Scientist: The target is small ribosomal subunit protein bS6 from Chloroflexota: MHNYELVYILQADLDEATLAATVDSIETLIKNSKGEIVKVDRWGKRHLAYPIRKMNEGYYVFISLQLNPNEVANIKRSLGYNEQVLRYLVVRVD

The starting nanobody, numbered sequentially along its chain, is: DVQLVESGGGLVQPGGSLRLSCAASGFTFSSYAMGWFRQAPGKEREFIGAINSSGGRTYYAVSEKGRFTISRDNSKNTLYLQMNSLRPEDTAVYYCAAGRDIRSLYIESGEIYWGQGTLVTVSS

Structure prediction before any mutation:
């Protein structure tokens, strides 16, 4: 188990129900990968560093988590297939 | 004015090592988080890792597999990147960056100061 931080950026124009469902599905993904969520930090809507899919804003969520390193690839793959996710990054915390 | 100047790049054989330095001036170095990025030709700039202002905590992109070590010396206003077991895919221009905090660096948000870059070529 290692300490990680995940940032994912959702489409800014999601309705509240879709936003909540997407956040829940990502937390479920982590749980199903035997990960432990330490903290969820929602920054909310912010301007993107550069446009993605012609959008200039995104909804930022940071998750501090513990996860087995061999599960990181699966987490990244699943996030890449999520239609609601504009961008994501996983970093290891030392 | 703010300046970040990278050095230490060059040609190295696969399996080799390089140590990059980033000399900082024009701001209070010890108050900033510092990071390293790289950009291979035709690719987007990629976050490598970052270190908090005191040097007590480091963050690395998960694509980095423990071959790189970030450190800083606040008495010399210098950031370092030690790169070991270099491979051809590490060929890129390496950039030093300064930001208010670690998250701002790796999401490239807010006020970020960038160096001009130093070229690392890994080739047999």
């Amino acid at each position: 188990m290692h300490n990680y931080e995940l940032v994912y950026i959702l489409q800014a124009d999601l309705d509240e129900a879709t936003l909540a469902a997407t956040v829940d599905s990502i937390e479920t993904l982590i749980k199903n990968s035997k990960g432990e969520i330490v903290k969820v930090d929602r920054w909310g809507k912010r301007h993107l560093a550069y446009p993605i899919r012609k959008m200039n804003e995104g909804y930022y969520v940071f998750i501090s988590l513990q996860l087995n390193p061999n599960e990181v690839a699966n987490i990244k793959r699943s996030l890449g297939y999520n239609e609601q996710v504009l961008r994501y990054l996983v970093v290891r915390v030392d | 004015d703010v300046q970040l100047v990278e050095s230490g790049g060059g040609l190295v054989q696969p399996g080799g090592s390089l140590r990059l330095s980033c000399a900082a001036s024009g701001f209070t170095f010890s108050s900033y988080a510092m990071g390293w990025f790289r950009q291979a030709p035709g690719k987007e700039r990629e976050f490598i890792g970052a270190i908090n202002s005191s040097g007590g905590r480091t963050y690395y992109a998960v694509s980095e597999k423990g071959r790189f070590t970030i450190s800083r010396d606040n008495s010399k206003n210098t950031l370092y990147l030690q790169m070991n077991s270099l491979r051809p895919e590490d060929t890129a221009v390496y950039y030093c960056a300064a930001g208010r905090d670690i998250r701002s660096l790796y999401i490239e948000s807010g006020e970020i100061y960038w160096g001009q870059g130093t070229l690392v070529t890994v080739s047999s």

Colleague: All structures and binding outcomes here are computed predictions, not measurements.

Scientist: Is a variant with Thr58Asn in the binder's CDR2 and Arg103Gly in its CDR3 predicted to improve on the starting design?

Colleague: No, it is a large step backward, and the start remains our working design. Originally, the binder's Arg103 forms salt bridges with the target's Glu5 and Asp41 and lies against Trp43 and Phe62, while Thr58 makes a backbone hydrogen bond with target Asp94. The variant cannot be placed reliably. Asparagine can offer the same backbone bond, so losing arginine's charge and bulk is the likelier cause.

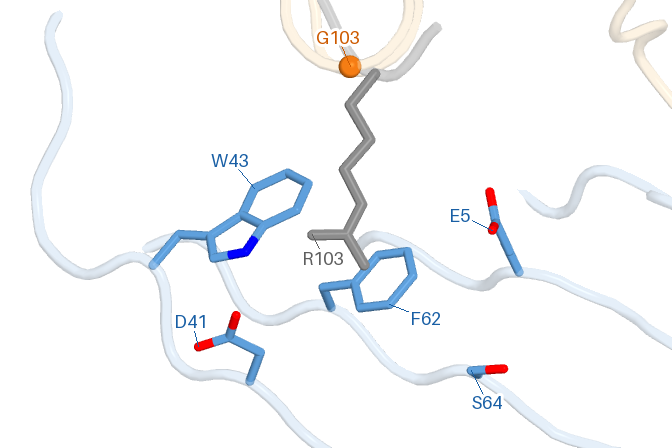
Arg103Gly, with the old side chain in gray, the new residue in orange, and target Glu5, Asp41, Trp43 and Phe62 in blue. Dashes in these pictures mark polar contacts in a single prediction; the text follows the consensus of the predictions, so the two can differ.

Scientist: In the model, do Tyr59Ile in CDR2 and Arg103Leu tighten or loosen the complex?

Colleague: They loosen it greatly, leaving no dependable binding geometry. The binder's Tyr59 normally rests on target Val91 and Val93. Leucine at 103 is hydrophobic enough for the target's aromatic rings but cannot pair with its acids, which may explain the loss.

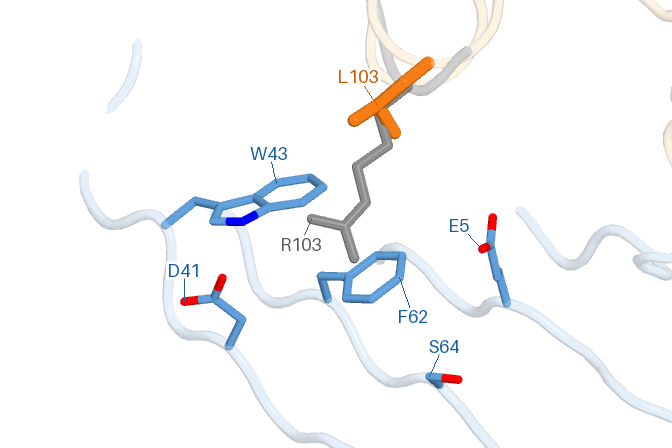
Arg103Leu beside target Glu5, Asp41, Trp43 and Phe62.

Scientist: Should Ser53Pro and Arg57Thr in CDR2, with Ser104Leu in CDR3, make binding worse?

Colleague: No, this variant is expected to bind better, and it becomes the working design. Ser104 has no lasting contact, whereas leucine settles against target Trp43, which the binder's Ile107 gives up. Thr57 only grazes target Val93 and Asp94, where arginine packs against Val93, and position 53 stays off the interface. Covering the tryptophan with a nonpolar side chain plausibly helps, though the substitutions share the credit.

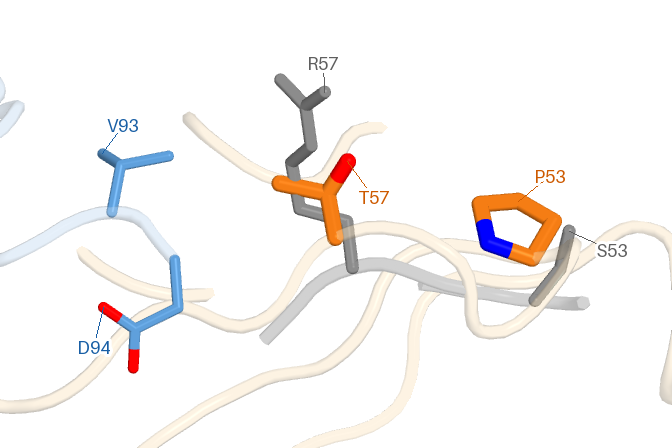
Arg57Thr and Ser53Pro, with target Val93 and Asp94.

Scientist: Are the CDR2 substitutions Asn52Ser and Pro53Gly, with the reversions Thr57Arg and Leu104Ser, a predicted improvement?

Colleague: No, a step backward. None of the new residues holds a steady contact. Leu104's packing against target Trp43 disappears, although the binder's Ile107 returns to that ring and Tyr59 regains target Val91. That fits a useful role for leucine, but replacing rigid proline with flexible glycine could also matter.

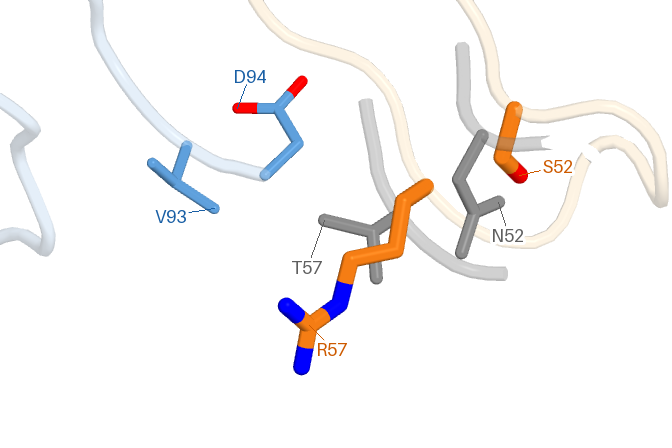
Thr57Arg and Asn52Ser, with target Val93 and Asp94.

Scientist: What happens to the modelled complex with Ser54Gly and Thr57Arg in CDR2, plus Arg100Pro and Ile107Tyr in CDR3?

Colleague: It loosens greatly. Ile107 sits against target Val7, Tyr60 and Phe62. Tyrosine loses Phe62 but reaches target Ile9, Arg87 and Leu89 and hydrogen bonds to the backbone of Arg87 and Tyr88. The binder's Arg57 meets target Val93, and other packing appears too, so the contacts do not explain the result. Positions 54 and 100 have no steady contact either way, but glycine and proline might disturb the loops.

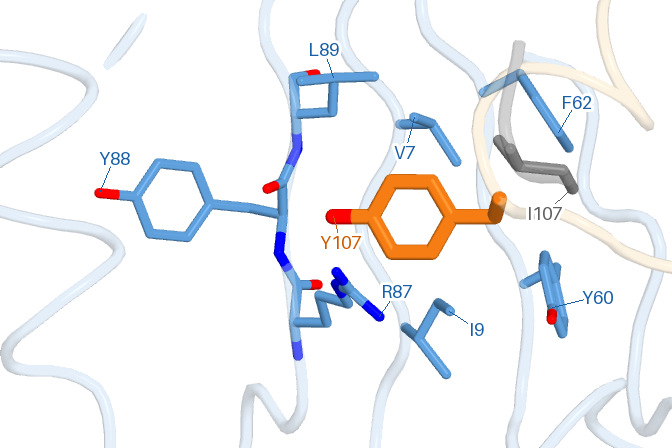
Ile107Tyr among target Val7, Ile9, Tyr60, Phe62, Arg87, Tyr88 and Leu89.

Scientist: Should a variant combining Thr58Tyr with Arg103Ile and Ser109Asp in CDR3 bind worse than the working design?

Colleague: Yes, far worse in the prediction, with no trustworthy placement. Ser109 only brushes target Arg46, and any attraction aspartate might add there fails to rescue the variant. Isoleucine cannot replace the salt bridges of the binder's Arg103, though the bulky ring at 58 may also contribute.

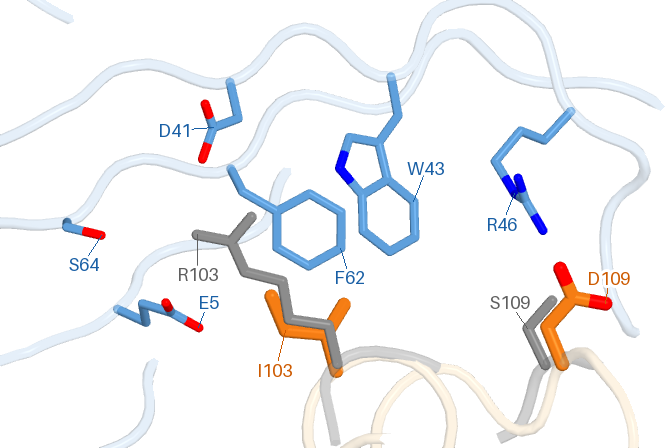
Arg103Ile and Ser109Asp laid onto the earlier design's pose, near target Glu5, Asp41, Trp43 and Arg46.

Scientist: Is Thr57Arg with Tyr59Ile predicted to be an improvement?

Colleague: No, it is a step backward. Arg57 skims target Val93 and loses threonine's faint touch on Asp94. Ile59 contacts target Val91 as well as the Val93 that tyrosine covers. These contacts offer no clear explanation, and reaching an additional hydrophobic residue evidently does not guarantee a gain.

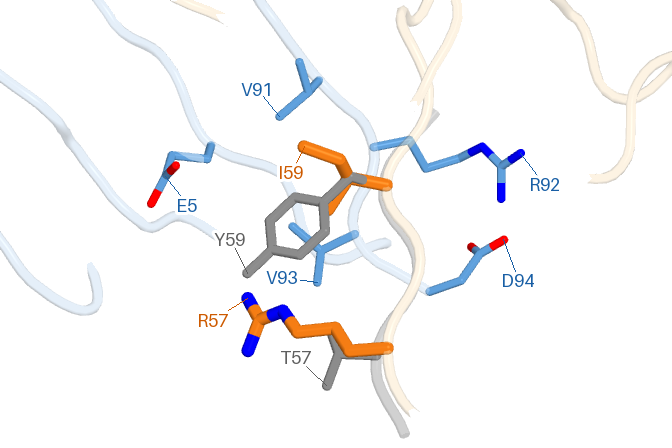
Tyr59Ile and Thr57Arg along target Val91, Arg92, Val93 and Asp94.

Scientist: Does Tyr59Ser, with Leu104Val, Tyr106Asp and Glu108Asp in CDR3, tighten or loosen the computed complex?

Colleague: It loosens it severely, and no convincing arrangement emerges. In the working design, Tyr106 hydrogen bonds to target Glu5 and lies over Phe62, Leu89 and Val91. Aspartate would put a negative charge on that nonpolar patch, beside an acid. The smaller residues at 59 and 104 may also sacrifice packing, whereas Glu108 has only a glancing contact with target Ala49 to lose.

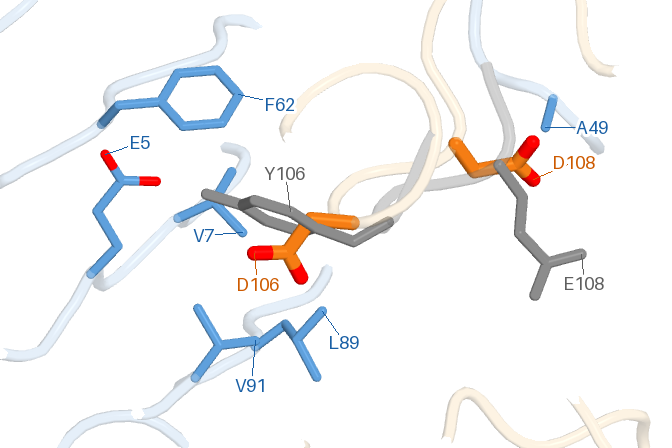
Tyr106Asp and Glu108Asp laid onto the earlier design's pose, with target Glu5, Ala49, Phe62, Leu89 and Val91.

Scientist: Should we expect weaker binding from Thr58Ser, Arg103Tyr and Ile107Leu?

Colleague: Yes, predicted binding is far weaker, and the binder's position becomes uncertain. Serine keeps threonine's hydroxyl, and leucine keeps a nonpolar side chain for target Val7, Tyr60 and Phe62. Tyrosine is the sharper chemical change, since it removes the positive charge facing target Glu5 and Asp41, so it is the main suspect.

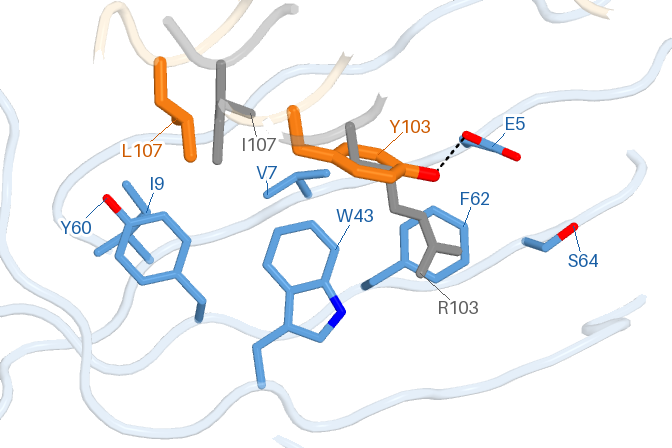
Arg103Tyr and Ile107Leu, with target Glu5, Val7, Trp43, Tyr60 and Phe62.

Scientist: Does the model favor Thr58Phe, Tyr59Asp, Tyr106Leu and Ile107Leu over the working design?

Colleague: No, this is a large step backward, without a reliable pose even though the binder retains Arg103. Aspartate at 59 would bring charge to where tyrosine covers target Val93, and leucine at 106 cannot hydrogen bond to target Glu5. Those effects cannot be separated from the changes at 58 and 107.

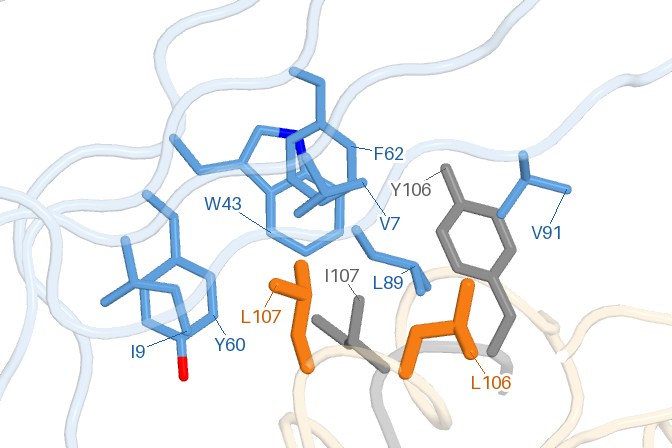
Ile107Leu and Tyr106Leu, with target Val7, Tyr60, Phe62, Leu89 and Val91.

Scientist: Is the modelled complex tighter or looser with Thr58Ser and the CDR3 substitutions Asp101Leu, Arg103Lys and Ile107Val?

Colleague: Much looser, with no well-defined docking. Lysine preserves the charge at 103 but lacks arginine's flat guanidinium group, which suits both bridging acids and lying against aromatic rings. Charge alone may therefore be insufficient. That is tentative, because the variant also shortens residue 107 and replaces Asp101, which lightly touches target Trp43.

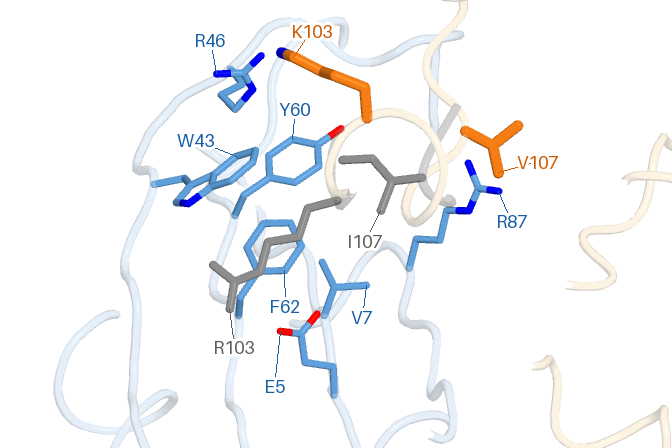
Ile107Val and Arg103Lys laid onto the earlier design's pose, with target Glu5, Val7, Trp43, Tyr60 and Phe62.

Scientist: Should the Tyr106Ile and Ile107Val variant bind worse?

Colleague: No, it is predicted to bind about the same, so the working design stays. Val107 keeps isoleucine's contacts with target Val7, Tyr60 and Phe62. Ile106 loses the hydrogen bond to target Glu5 and only grazes Leu89 and Val91. Meanwhile, the binder's Phe47 and Tyr59 pick up those hydrophobic residues, and its Arg103 hydrogen bonds to target Ser64. These gains may compensate.

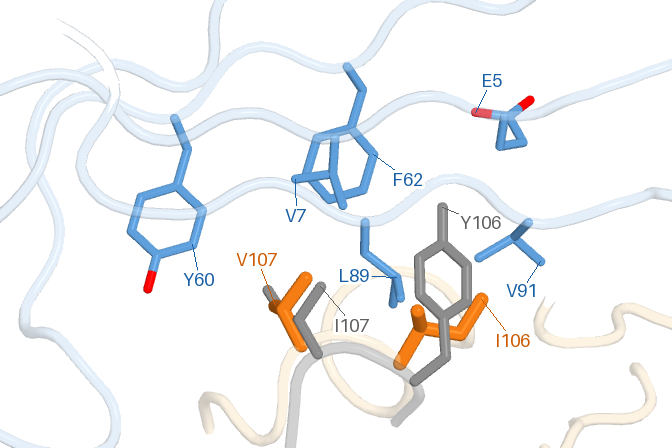
Ile107Val and Tyr106Ile, with target Glu5, Val7, Tyr60, Phe62, Leu89 and Val91.

Scientist: Is an improvement predicted for Gly56Asp and Thr58Tyr in CDR2, together with Asp101Glu and Arg103Trp?

Colleague: No, a major setback, with no credible bound arrangement. Gly56 sits at the edge of target Asp94, so aspartate there could be repelled. Glutamate keeps the charge at 101, near target Trp43. Tryptophan at 103 offers a flat surface but none of arginine's salt bridges, probably an important loss.

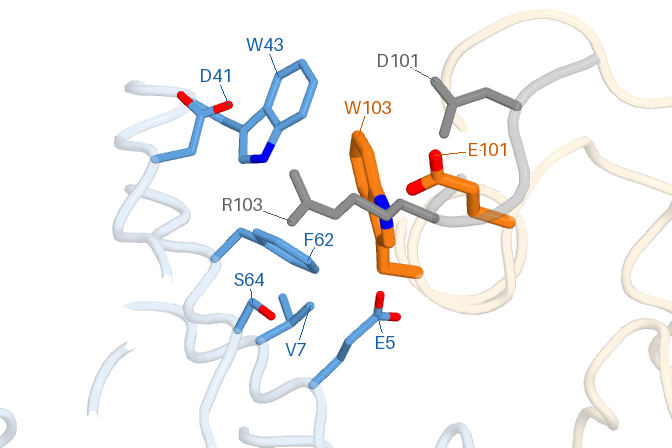
Arg103Trp and Asp101Glu near target Glu5, Asp41, Trp43 and Phe62.

Scientist: In the model, do Thr57His, Arg103Trp and Ile107Leu tighten or loosen the complex?

Colleague: They loosen it greatly, and the pose is again unresolved. Thr57 has only marginal contacts, and residue 107 stays nonpolar. The binder keeps Thr58 this time, which strengthens the inference that removing arginine from the target's acidic and aromatic patch is costly in itself.

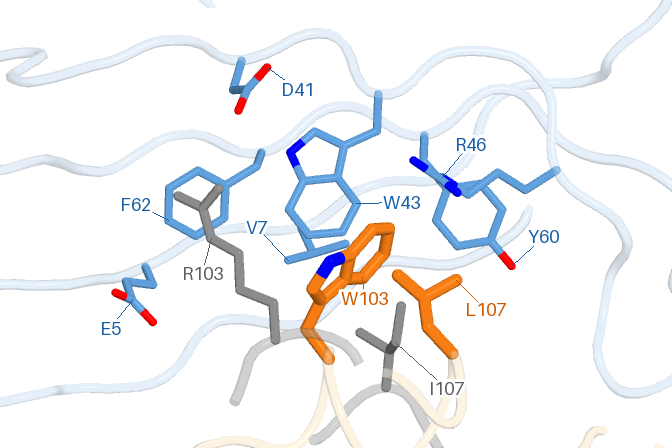
Arg103Trp and Ile107Leu, with target Glu5, Asp41, Trp43, Tyr60 and Phe62.

Scientist: Should Gly99Ala, Ile102Val, Ile107Asp and Glu108Gln, all in CDR3, weaken binding?

Colleague: No, predicted binding is better, and this becomes the working design. Asp107 gives up isoleucine's contacts with target Val7 and Phe62, but stays against Tyr60, hydrogen bonds to it and forms a salt bridge with target Arg87. Those polar partners may make a charge acceptable here. The binder's Phe47, Tyr59 and Tyr106 also gain packing against target Leu89, Val91 and Glu5, respectively. Residue 108 still skims target Ala49, and 99 and 102 remain without steady contacts, though they could shape the loop.

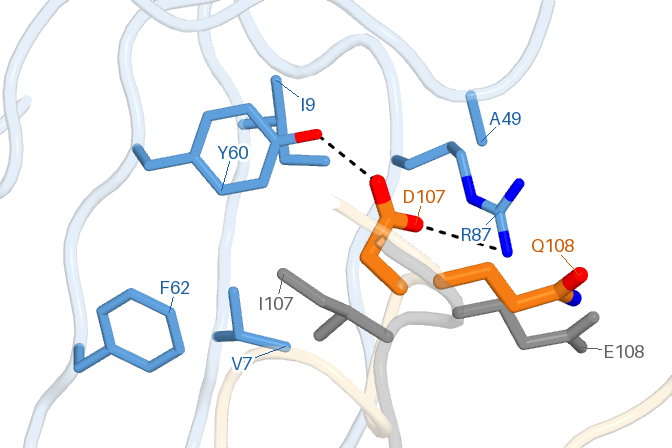
Ile107Asp and Glu108Gln, with target Val7, Ala49, Tyr60, Phe62 and Arg87.

Scientist: Is Ala33Tyr in CDR1, with the reversion Asp107Ile, predicted to improve on that?

Colleague: Yes, it is an improvement, and both substitutions are kept. Ile107 trades aspartate's polar bonds for packing against target Trp43, Tyr60 and Phe62. Elsewhere, the binder's Arg103 loses its salt bridge to target Glu5, Tyr59 leaves target Val91, and Tyr106 leaves target Val7. Residue 33 makes no steady contact before or after, but an indirect effect is possible. Covering the aromatic patch may outweigh the losses, and the preceding gain may have come from the substitutions accompanying aspartate.

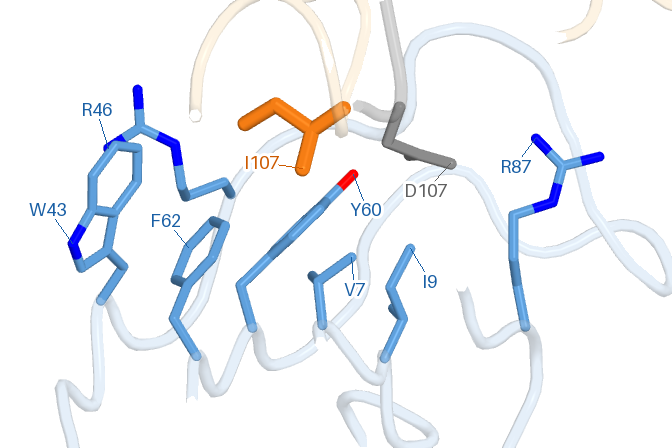
Asp107Ile among target Val7, Trp43, Tyr60, Phe62 and Arg87.

Scientist: Which design is best overall?

Colleague: This one, which is predicted to bind far better than the start, with a confidently modelled interface. It carries Ala33Tyr, Ser53Pro, Arg57Thr, Gly99Ala, Ile102Val, Ser104Leu and Glu108Gln: DVQLVESGGGLVQPGGSLRLSCAASGFTFSSYYMGWFRQAPGKEREFIGAINPSGGTTYYAVSEKGRFTISRDNSKNTLYLQMNSLRPEDTAVYYCAAARDVRLLYIQSGEIYWGQGTLVTVSS

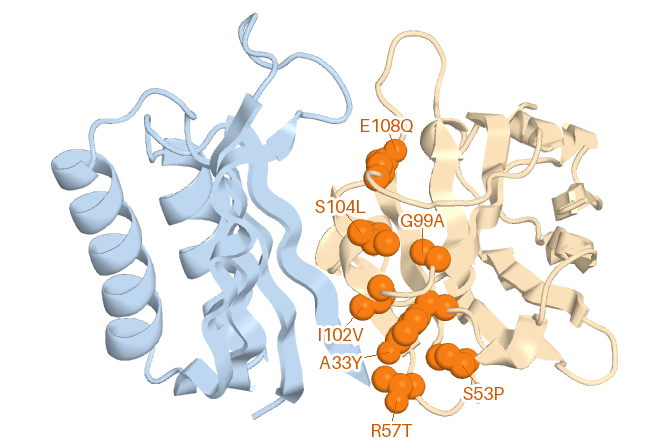
The whole final complex, with the target in pale blue, the binder in pale orange and side chains that differ from the start as orange spheres.

Scientist: What does this target want from a binder?

Colleague: The predictions favor a CDR3 that covers the target's exposed strands with both charge and nonpolar surface. Arginine is preferred at binder position 103, where it pairs with target Asp41 and lies against Trp43 and Phe62. Leucine at 104 and isoleucine at 107 cover the neighboring aromatic surface, although 107 can accommodate valine or aspartate. Tyrosine at 106 joins a hydrogen bond to target Glu5 with hydrophobic packing, but isoleucine is tolerated there alongside Val107.

Outside CDR3, the binder's Thr58, Tyr60 and Val62 make backbone hydrogen bonds with target Asp94, Arg92 and Val90, respectively. Its Phe47, Tyr59 and Val62 supply nonpolar packing along that same strand, and framework Glu44 hydrogen bonds to target Tyr50. The framework's role is inferred from contacts alone.

The predictions argue most against replacing the binder's Arg103, even with lysine. Variants that replace Thr58 or Tyr59, put aspartate at 106, or combine Pro100 with Tyr107 also fare poorly. Because every variant changes several residues together, these preferences remain inferences from combinations.